Nanobody design against a tapeworm peptidylprolyl isomerase

The target was a peptidylprolyl isomerase from the tapeworm order Cyclophyllidea, possibly a single domain of the full protein. Its binding site combined strands, loops and a little helix, with many hydrophobic side chains among polar ones. The binder was a 121-residue nanobody, numbered sequentially along its chain. Every structure and binding effect described here was predicted by computer, and none was measured.

Target sequence: MLLTLAVGLVCVAGLNAEKLKEVEVEILGVPCRKFVQKGDYVHVFYVGRLYESKKQFDSNVGGEPIRITVGGGQVIAGWEEGLVGTCEGERRRLRIPSSMGYGARGYGDLIPPDSDLEFDIEVVRIDKRKEEF

Starting nanobody: QVQLQESGGGLVQAGGSLRLSCAASGRNFFINIMGWYRQAPGKERELVATITIWGKTNYADSVRGRFTIARDNAKNTVYLQMNSLNPEDTAVYYCNARHLHLAVFREEDYWGQGTQVTVSS

Here is the predicted structure of the unmutated complex.
Amino acid sequence: MLLTLAVGLVCVAGLNAEKLKEVEVEILGVPCRKFVQKGDYVHVFYVGRLYESKKQFDSNVGGEPIRITVGGGQVIAGWEEGLVGTCEGERRRLRIPSSMGYGARGYGDLIPPDSDLEFDIEVVRIDKRKEEF
Amino acid sequence: QVQLQESGGGLVQAGGSLRLSCAASGRNFFINIMGWYRQAPGKERELVATITIWGKTNYADSVRGRFTIARDNAKNTVYLQMNSLNPEDTAVYYCNARHLHLAVFREEDYWGQGTQVTVSS
């Protein structure tokens, strides 16, 4: 990307993608009727990409939604944090720092070391957990 | 549900070559890793080669330098070029496809029915 020298110049100095420091949440959804709380079962479709390159490493779109328990250790930490408060029917884009994904180790040849991740997630159904003592 | 269809097996003389193919099909699906395993009679199934969606390969020591794995991501098809075959390569060769749900800590394995490779001396 080249800078124009006119008013409205886009600064090139920030073109390198900065590493994420925290989960960023962008809501791509509709008015909320029912929302995710810790302990709920949620049924999701997702697309996962490496944040910097945007290369897709995973998806279940077109198949069946996958059911997970939020807060149960079934998912990476960035999903645990980023899904709470999501409405049924909502799409979210989660930008997840590597420390809340696979960290410095990465995952084999699929996720390089120290990779920030990006997920588009659609919560298609929430089954509220009944709480009893 | 993903189904795997192998082809290309058969009988070949020692020193010869074969090329195996395996196509994955089904409803919209994602496969991060494909590979080939083999099982000789009375032995356990063993890894031959794997290839990731990025093209990174891994080979068993017994086939390194003789076999080449390749993948066509658009066709969800994996190939195994087998050169310099010897009788010890005789086995049923199984195609494997894996969907690693990386954010969710789940995986699914899919296996073909196998194709016989027989190397005569």

All substitutions were made in the binder. Each design was built on and compared with the baseline, the best design up to that point.

Design 1. I33S+H99T changed two binding loops, CDR1 and CDR3. Ile33 had rested against the target's Leu110, and His99 had formed hydrogen bonds to the target's Asp58 and Ser59 backbone. Predicted affinity was lower, and the pair was dropped. No reliable bound structure emerged. Serine offers less hydrophobic surface than isoleucine and threonine less reach than histidine, so either could have contributed.

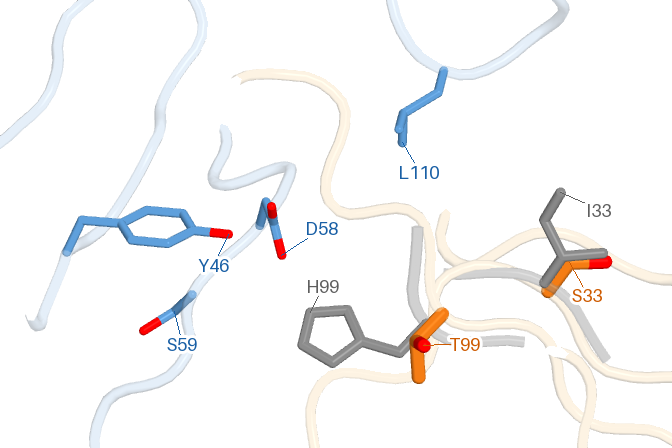
I33S and H99T, with old side chains in gray, new ones in orange, and target residues Tyr46, Asp58, Ser59 and Leu110 in blue. Each close-up shows one of several predicted models, with close polar atoms joined by dashes; a bond that most other predictions lack is treated as absent in the text.

Design 2. F30Y added a hydroxyl to a CDR1 ring that lay against the target's Gln56, Phe57 and Asp58. The design was predicted to bind worse and was not kept. Its placement on the target was uncertain, leaving no contacts to explain the cost of so small a change.

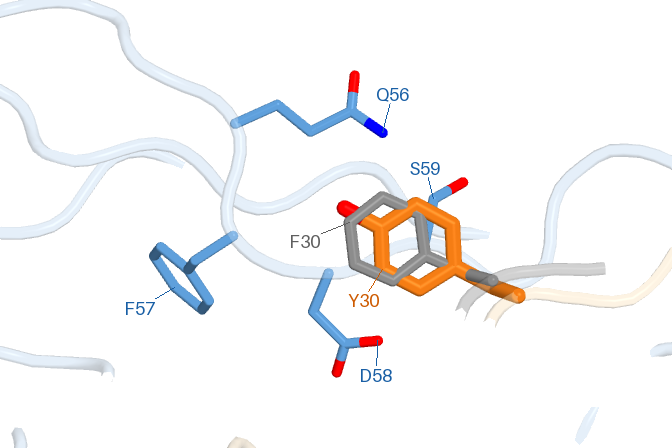
F30Y beside target residues Gln56, Phe57, Asp58 and Ser59.

Design 3. N32I+R106T replaced two hydrogen bond donors. Asn32, in CDR1, had bonded to the target's Phe57 backbone and touched Leu110. Arg106, in CDR3, had bonded to the target's Arg67 backbone and Gln74 while lying along Ile66. Predicted affinity was far lower, and the baseline stood. The complex could not be modelled with confidence. Isoleucine has no side-chain donor and threonine is much shorter than arginine, but the two effects could not be separated.

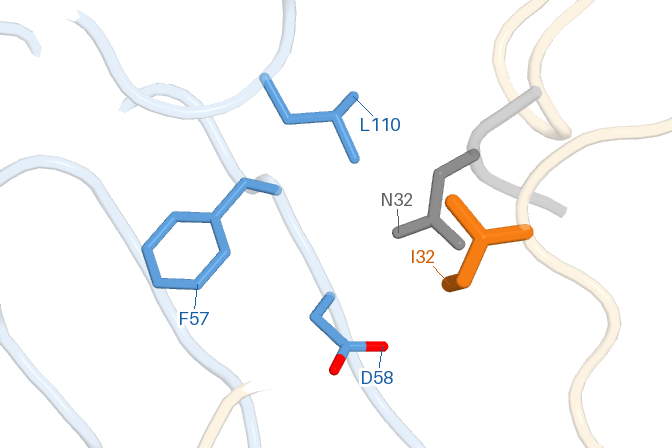
N32I with target residues Phe57, Asp58 and Leu110.

Design 4. W54Y put a smaller aromatic residue in CDR2. Trp54 had sat against the target's Leu50, Lys55, Phe57 and Leu110, with a hydrogen bond to the Leu110 backbone. Predicted affinity was about the same, so tryptophan stayed. Tyr54 reproduced those contacts, probably because both residues pair a flat ring with a hydrogen bond donor.

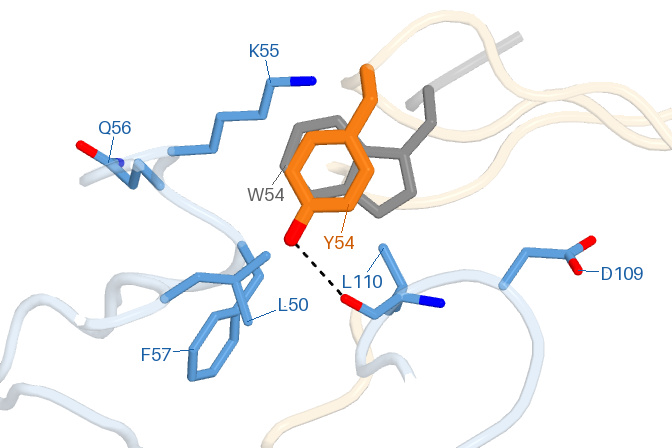
W54Y among target residues Leu50, Lys55, Gln56, Phe57, Asp109 and Leu110.

Design 5. H101A shortened a CDR3 residue that had hydrogen bonded to the target's Tyr46 and touched Ile66. This design was predicted to bind better and became the baseline. Ala101 only grazed the target's Tyr46 and Asp58, but nearby Ala103 gained a backbone hydrogen bond to the target's Tyr102. Meanwhile Ile33 lost contact with the target's Leu110, and Trp54 and His99 lost their bonds to the target backbone. Removing a bulky polar ring may have let CDR3 settle more comfortably, although the contacts alone did not explain the gain.

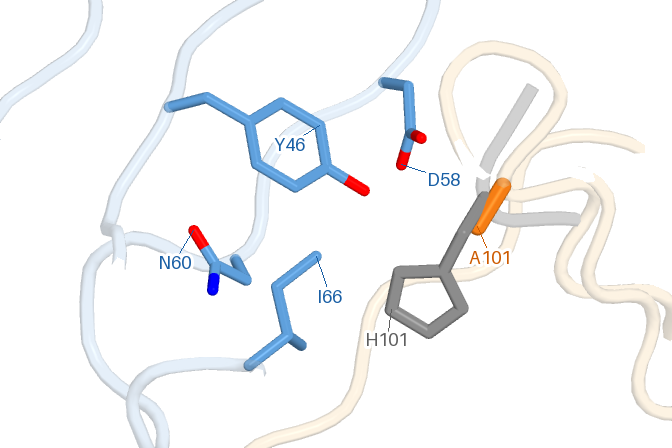
H101A near target residues Tyr46, Asp58, Asn60 and Ile66.

Design 6. H99T was now made alone, at a CDR3 histidine that still hydrogen bonded to the target's Asp58. Predicted affinity was far lower, and histidine was retained. There was no dependable model of the complex. Threonine may have been too short to reach Asp58, or its branching may have disturbed the loop. The result suggested that H99T had also contributed to the loss in design 1.

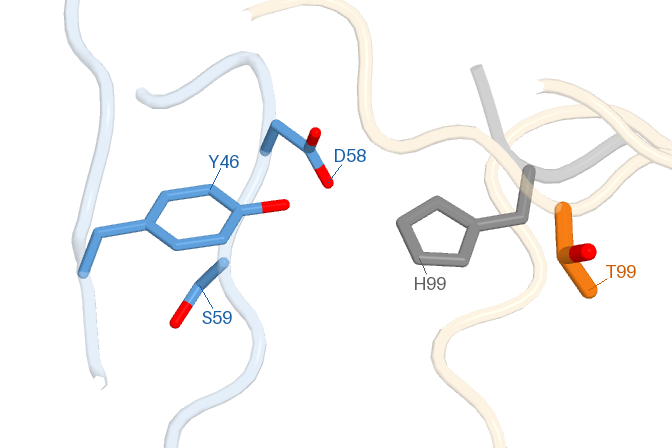
H99T with target residues Tyr46, Asp58 and Ser59.

Design 7. W54Y was repeated on the baseline containing Ala101. Here Trp54 touched the target's Leu50, Lys55, Gln56, Phe57 and Leu110 without a hydrogen bond. Predicted affinity was higher, and the substitution was carried forward. Tyr54 gave up Gln56, kept the other contacts and restored the bond to the Leu110 backbone. That probably explained the difference from design 4, where tryptophan already made this bond and tyrosine had nothing to add.

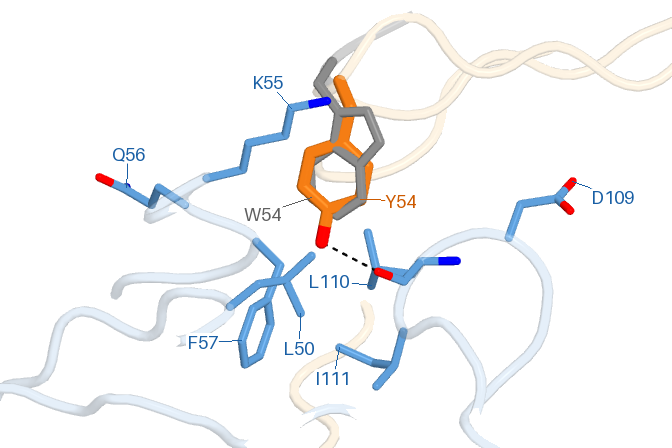
W54Y with target residues Leu50, Lys55, Gln56, Phe57, Asp109, Leu110 and Ile111.

Design 8. N28P+A103L altered CDR1 and CDR3. Asn28 had touched the target's Gly63. Ala103 had nestled against the target's Ile76, Trp79 and Phe119, with its backbone bonded to the Ile76 backbone and to Tyr102. The pair was predicted to bind far worse and was discarded. No trustworthy binding arrangement was found. Leucine may have overfilled the space around Ala103, or proline may have distorted CDR1, but neither was tested alone.

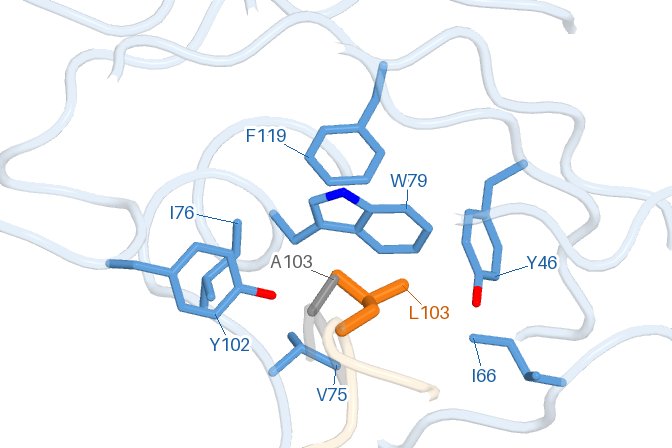
A103L among target residues Tyr46, Ile66, Val75, Ile76, Trp79, Tyr102 and Phe119.

Design 9. L102Y enlarged the binder's Leu102, a CDR3 residue that lay against the target's Tyr102 and Tyr107 and bonded to the former through its backbone. Predicted affinity fell steeply, so leucine remained. The binder could not be placed reliably. A long, rigid ring with a polar tip plausibly did not fit where leucine met the target's aromatic side chains.

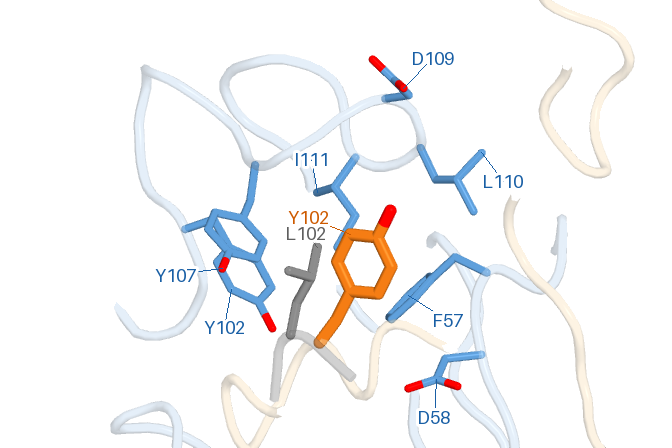
L102Y with target residues Phe57, Asp58, Tyr102, Tyr107, Asp109, Leu110 and Ile111.

Design 10. V104M lengthened a CDR3 side chain seated among the target's Ile66, Ile68, Val75 and Trp79. The design was predicted to bind worse and was set aside. Met104 kept those neighbors and also reached the target's Tyr46, but the binder's Arg106 lost its hydrogen bond to the target's Arg67 backbone. The longer chain may have nudged the loop out of position, costing more than the added contact supplied.

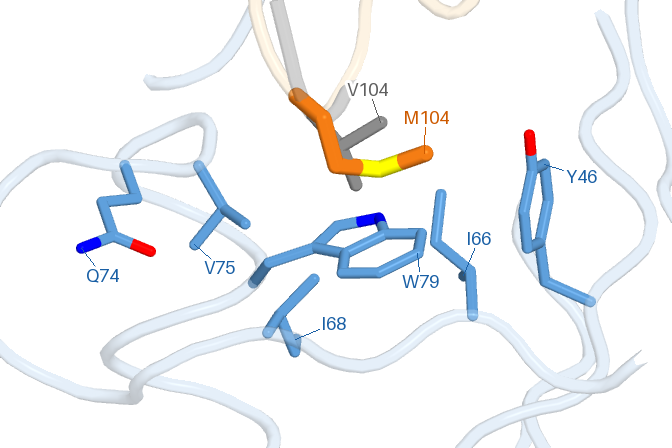
V104M among target residues Tyr46, Ile66, Ile68, Gln74, Val75 and Trp79.

Design 11. L100I moved the branch point of a CDR3 side chain that touched the target's Tyr107 and Leu110. Predicted affinity was essentially unchanged, and the baseline kept leucine. Ile100 touched the same residues. The binder's Ile33 and Thr52 gained contact with the target's Leu110, as did its Leu102 with the target's Phe57, while Ala103 lost its bond to the target's Tyr102. These shifts may have cancelled out, with either isomer covering the hydrophobic patch.

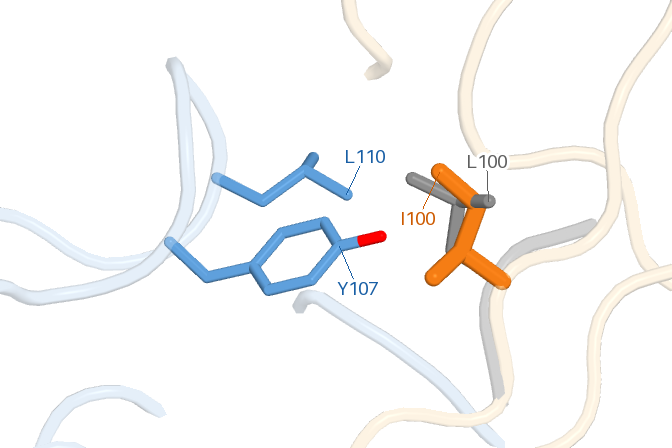
L100I beside target residues Tyr107 and Leu110.

Design 12. F30Y+I53V changed CDR1 and CDR2. Phe30 now lay against the target's Phe57, Asp58 and Ser59, while Ile53 only brushed Gln56, Phe57 and Leu110. The pair was predicted to bind better and became the baseline. Tyr30 kept the ring contacts and added a hydrogen bond to the target's Gln56, and Val53 settled against Phe57. Asn32 gained a bond to the target's Asp58 as His99 lost its own. Tyr54 also bonded to the target's Asp109 backbone, and Thr52 touched Leu110. Neither substitution could take sole credit. Since F30Y had lowered predicted affinity in design 2, its value apparently depended on the surrounding sequence.

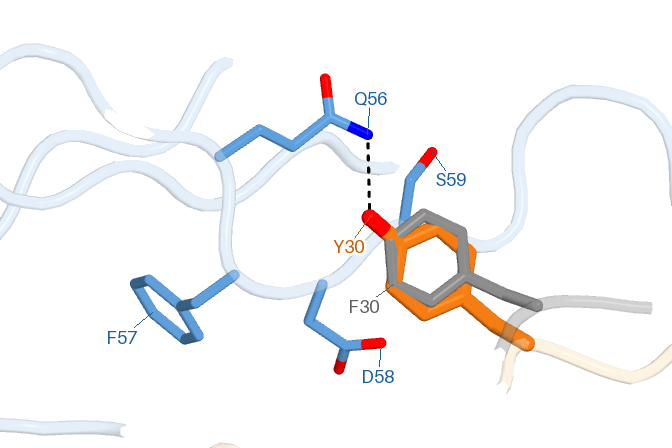
F30Y with target residues Gln56, Phe57, Asp58 and Ser59.

Design 13. Y30Q exchanged the CDR1 tyrosine for a flexible amide. Tyr30 had bonded to the target's Gln56 and covered Phe57, Asp58 and Ser59. Predicted affinity was far lower, and tyrosine stayed. Gln30 preserved the hydrogen bond and the Asp58 contact but lost Phe57 and Ser59, while Arg106 regained contact with the target's Ile66. The hydrogen bond appeared to be insufficient without the broad surface of a ring.

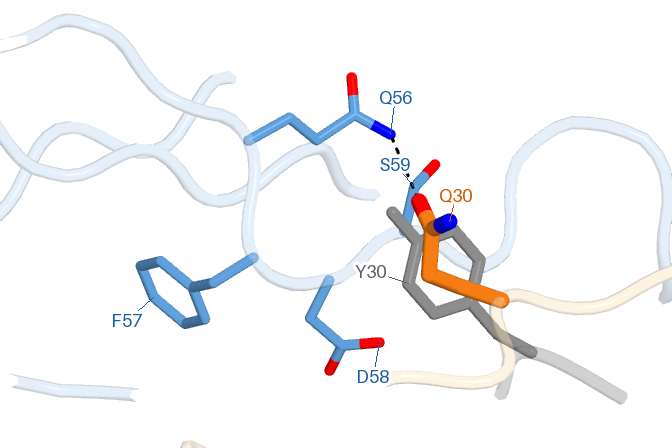
Y30Q against target residues Gln56, Phe57, Asp58 and Ser59.

Design 14. Y30F+L100M removed the hydroxyl from Tyr30, the partner of the target's Gln56, and replaced Leu100, which touched the target's Tyr107 and Leu110. The design was predicted to bind worse and was not adopted. Phe30 and Met100 kept the packing contacts, but the Gln56 bond disappeared. The binder's Arg98 also lost a hydrogen bond to the target's Tyr107, and its Lys56 left Asp109. In exchange, Thr50 bonded to the target's Asp109 and Arg106 touched Ile66. The missing hydroxyl and methionine's flexibility were both possible causes.

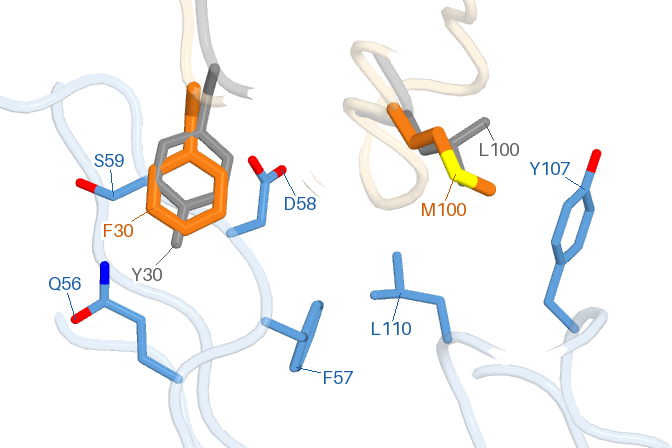
Y30F and L100M with target residues Gln56, Phe57, Asp58, Ser59, Tyr107 and Leu110.

Design 15. R106G removed the side chain of a CDR3 arginine that hydrogen bonded to the target's Arg67 backbone. Predicted affinity was far lower, and arginine was kept. Gly106 made no consistent contact with the target. The loss probably reflected the missing bond, perhaps compounded by a more flexible loop. Designs 3 and 10, which replaced this arginine or lost its bond, fitted that reading.

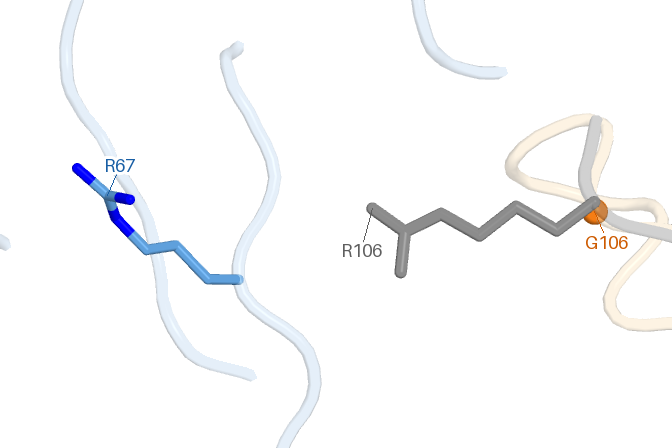
R106G beside target residue Arg67.

The best overall was design 12, carrying F30Y+I53V+W54Y+H101A. It was predicted to bind far better than the starting nanobody, and its interface was modelled with confidence.

Final nanobody: QVQLQESGGGLVQAGGSLRLSCAASGRNFYINIMGWYRQAPGKERELVATITVYGKTNYADSVRGRFTIARDNAKNTVYLQMNSLNPEDTAVYYCNARHLALAVFREEDYWGQGTQVTVSS

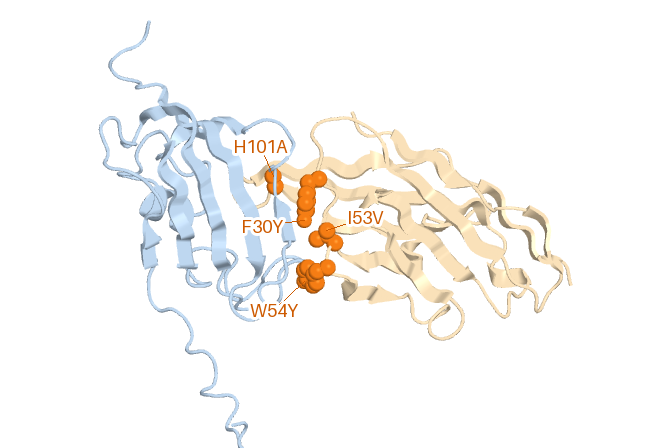
The final complex, with the target in pale blue, the binder in pale orange and side chains that differ from the start as orange spheres.

The predictions favored a CDR3 with closely fitted hydrophobic side chains. The binder's Leu102 met the target's Tyr102 and Tyr107, its Ala103 met Ile76, Trp79 and Phe119, and its Val104 and Phe105 covered the surface around Val75. Backbone hydrogen bonds from binder positions 102 and 103 secured this stretch. Alanine was preferred to histidine at 101, and leucine or isoleucine served at 100. Arg106 supplied a long donor to the target backbone, and His99 appeared worth keeping even though its Asp58 bond was absent from the final model.

In CDR1 and CDR2, the predictions favored rings that could also hydrogen bond. In the final sequence these were Tyr30, facing the target's Gln56 through Ser59, and Tyr54, reaching the Asp109 and Leu110 backbone, with Asn32 and Val53 beside the target's Phe57. Both tyrosines depended on context. The changes to avoid, by these predictions, were tyrosine at binder position 102, methionine at 104, threonine at 99, and loss of the ring at 30 or the arginine at 106. Leucine at 103 and isoleucine at 32 remained suspect, having been tried only in pairs.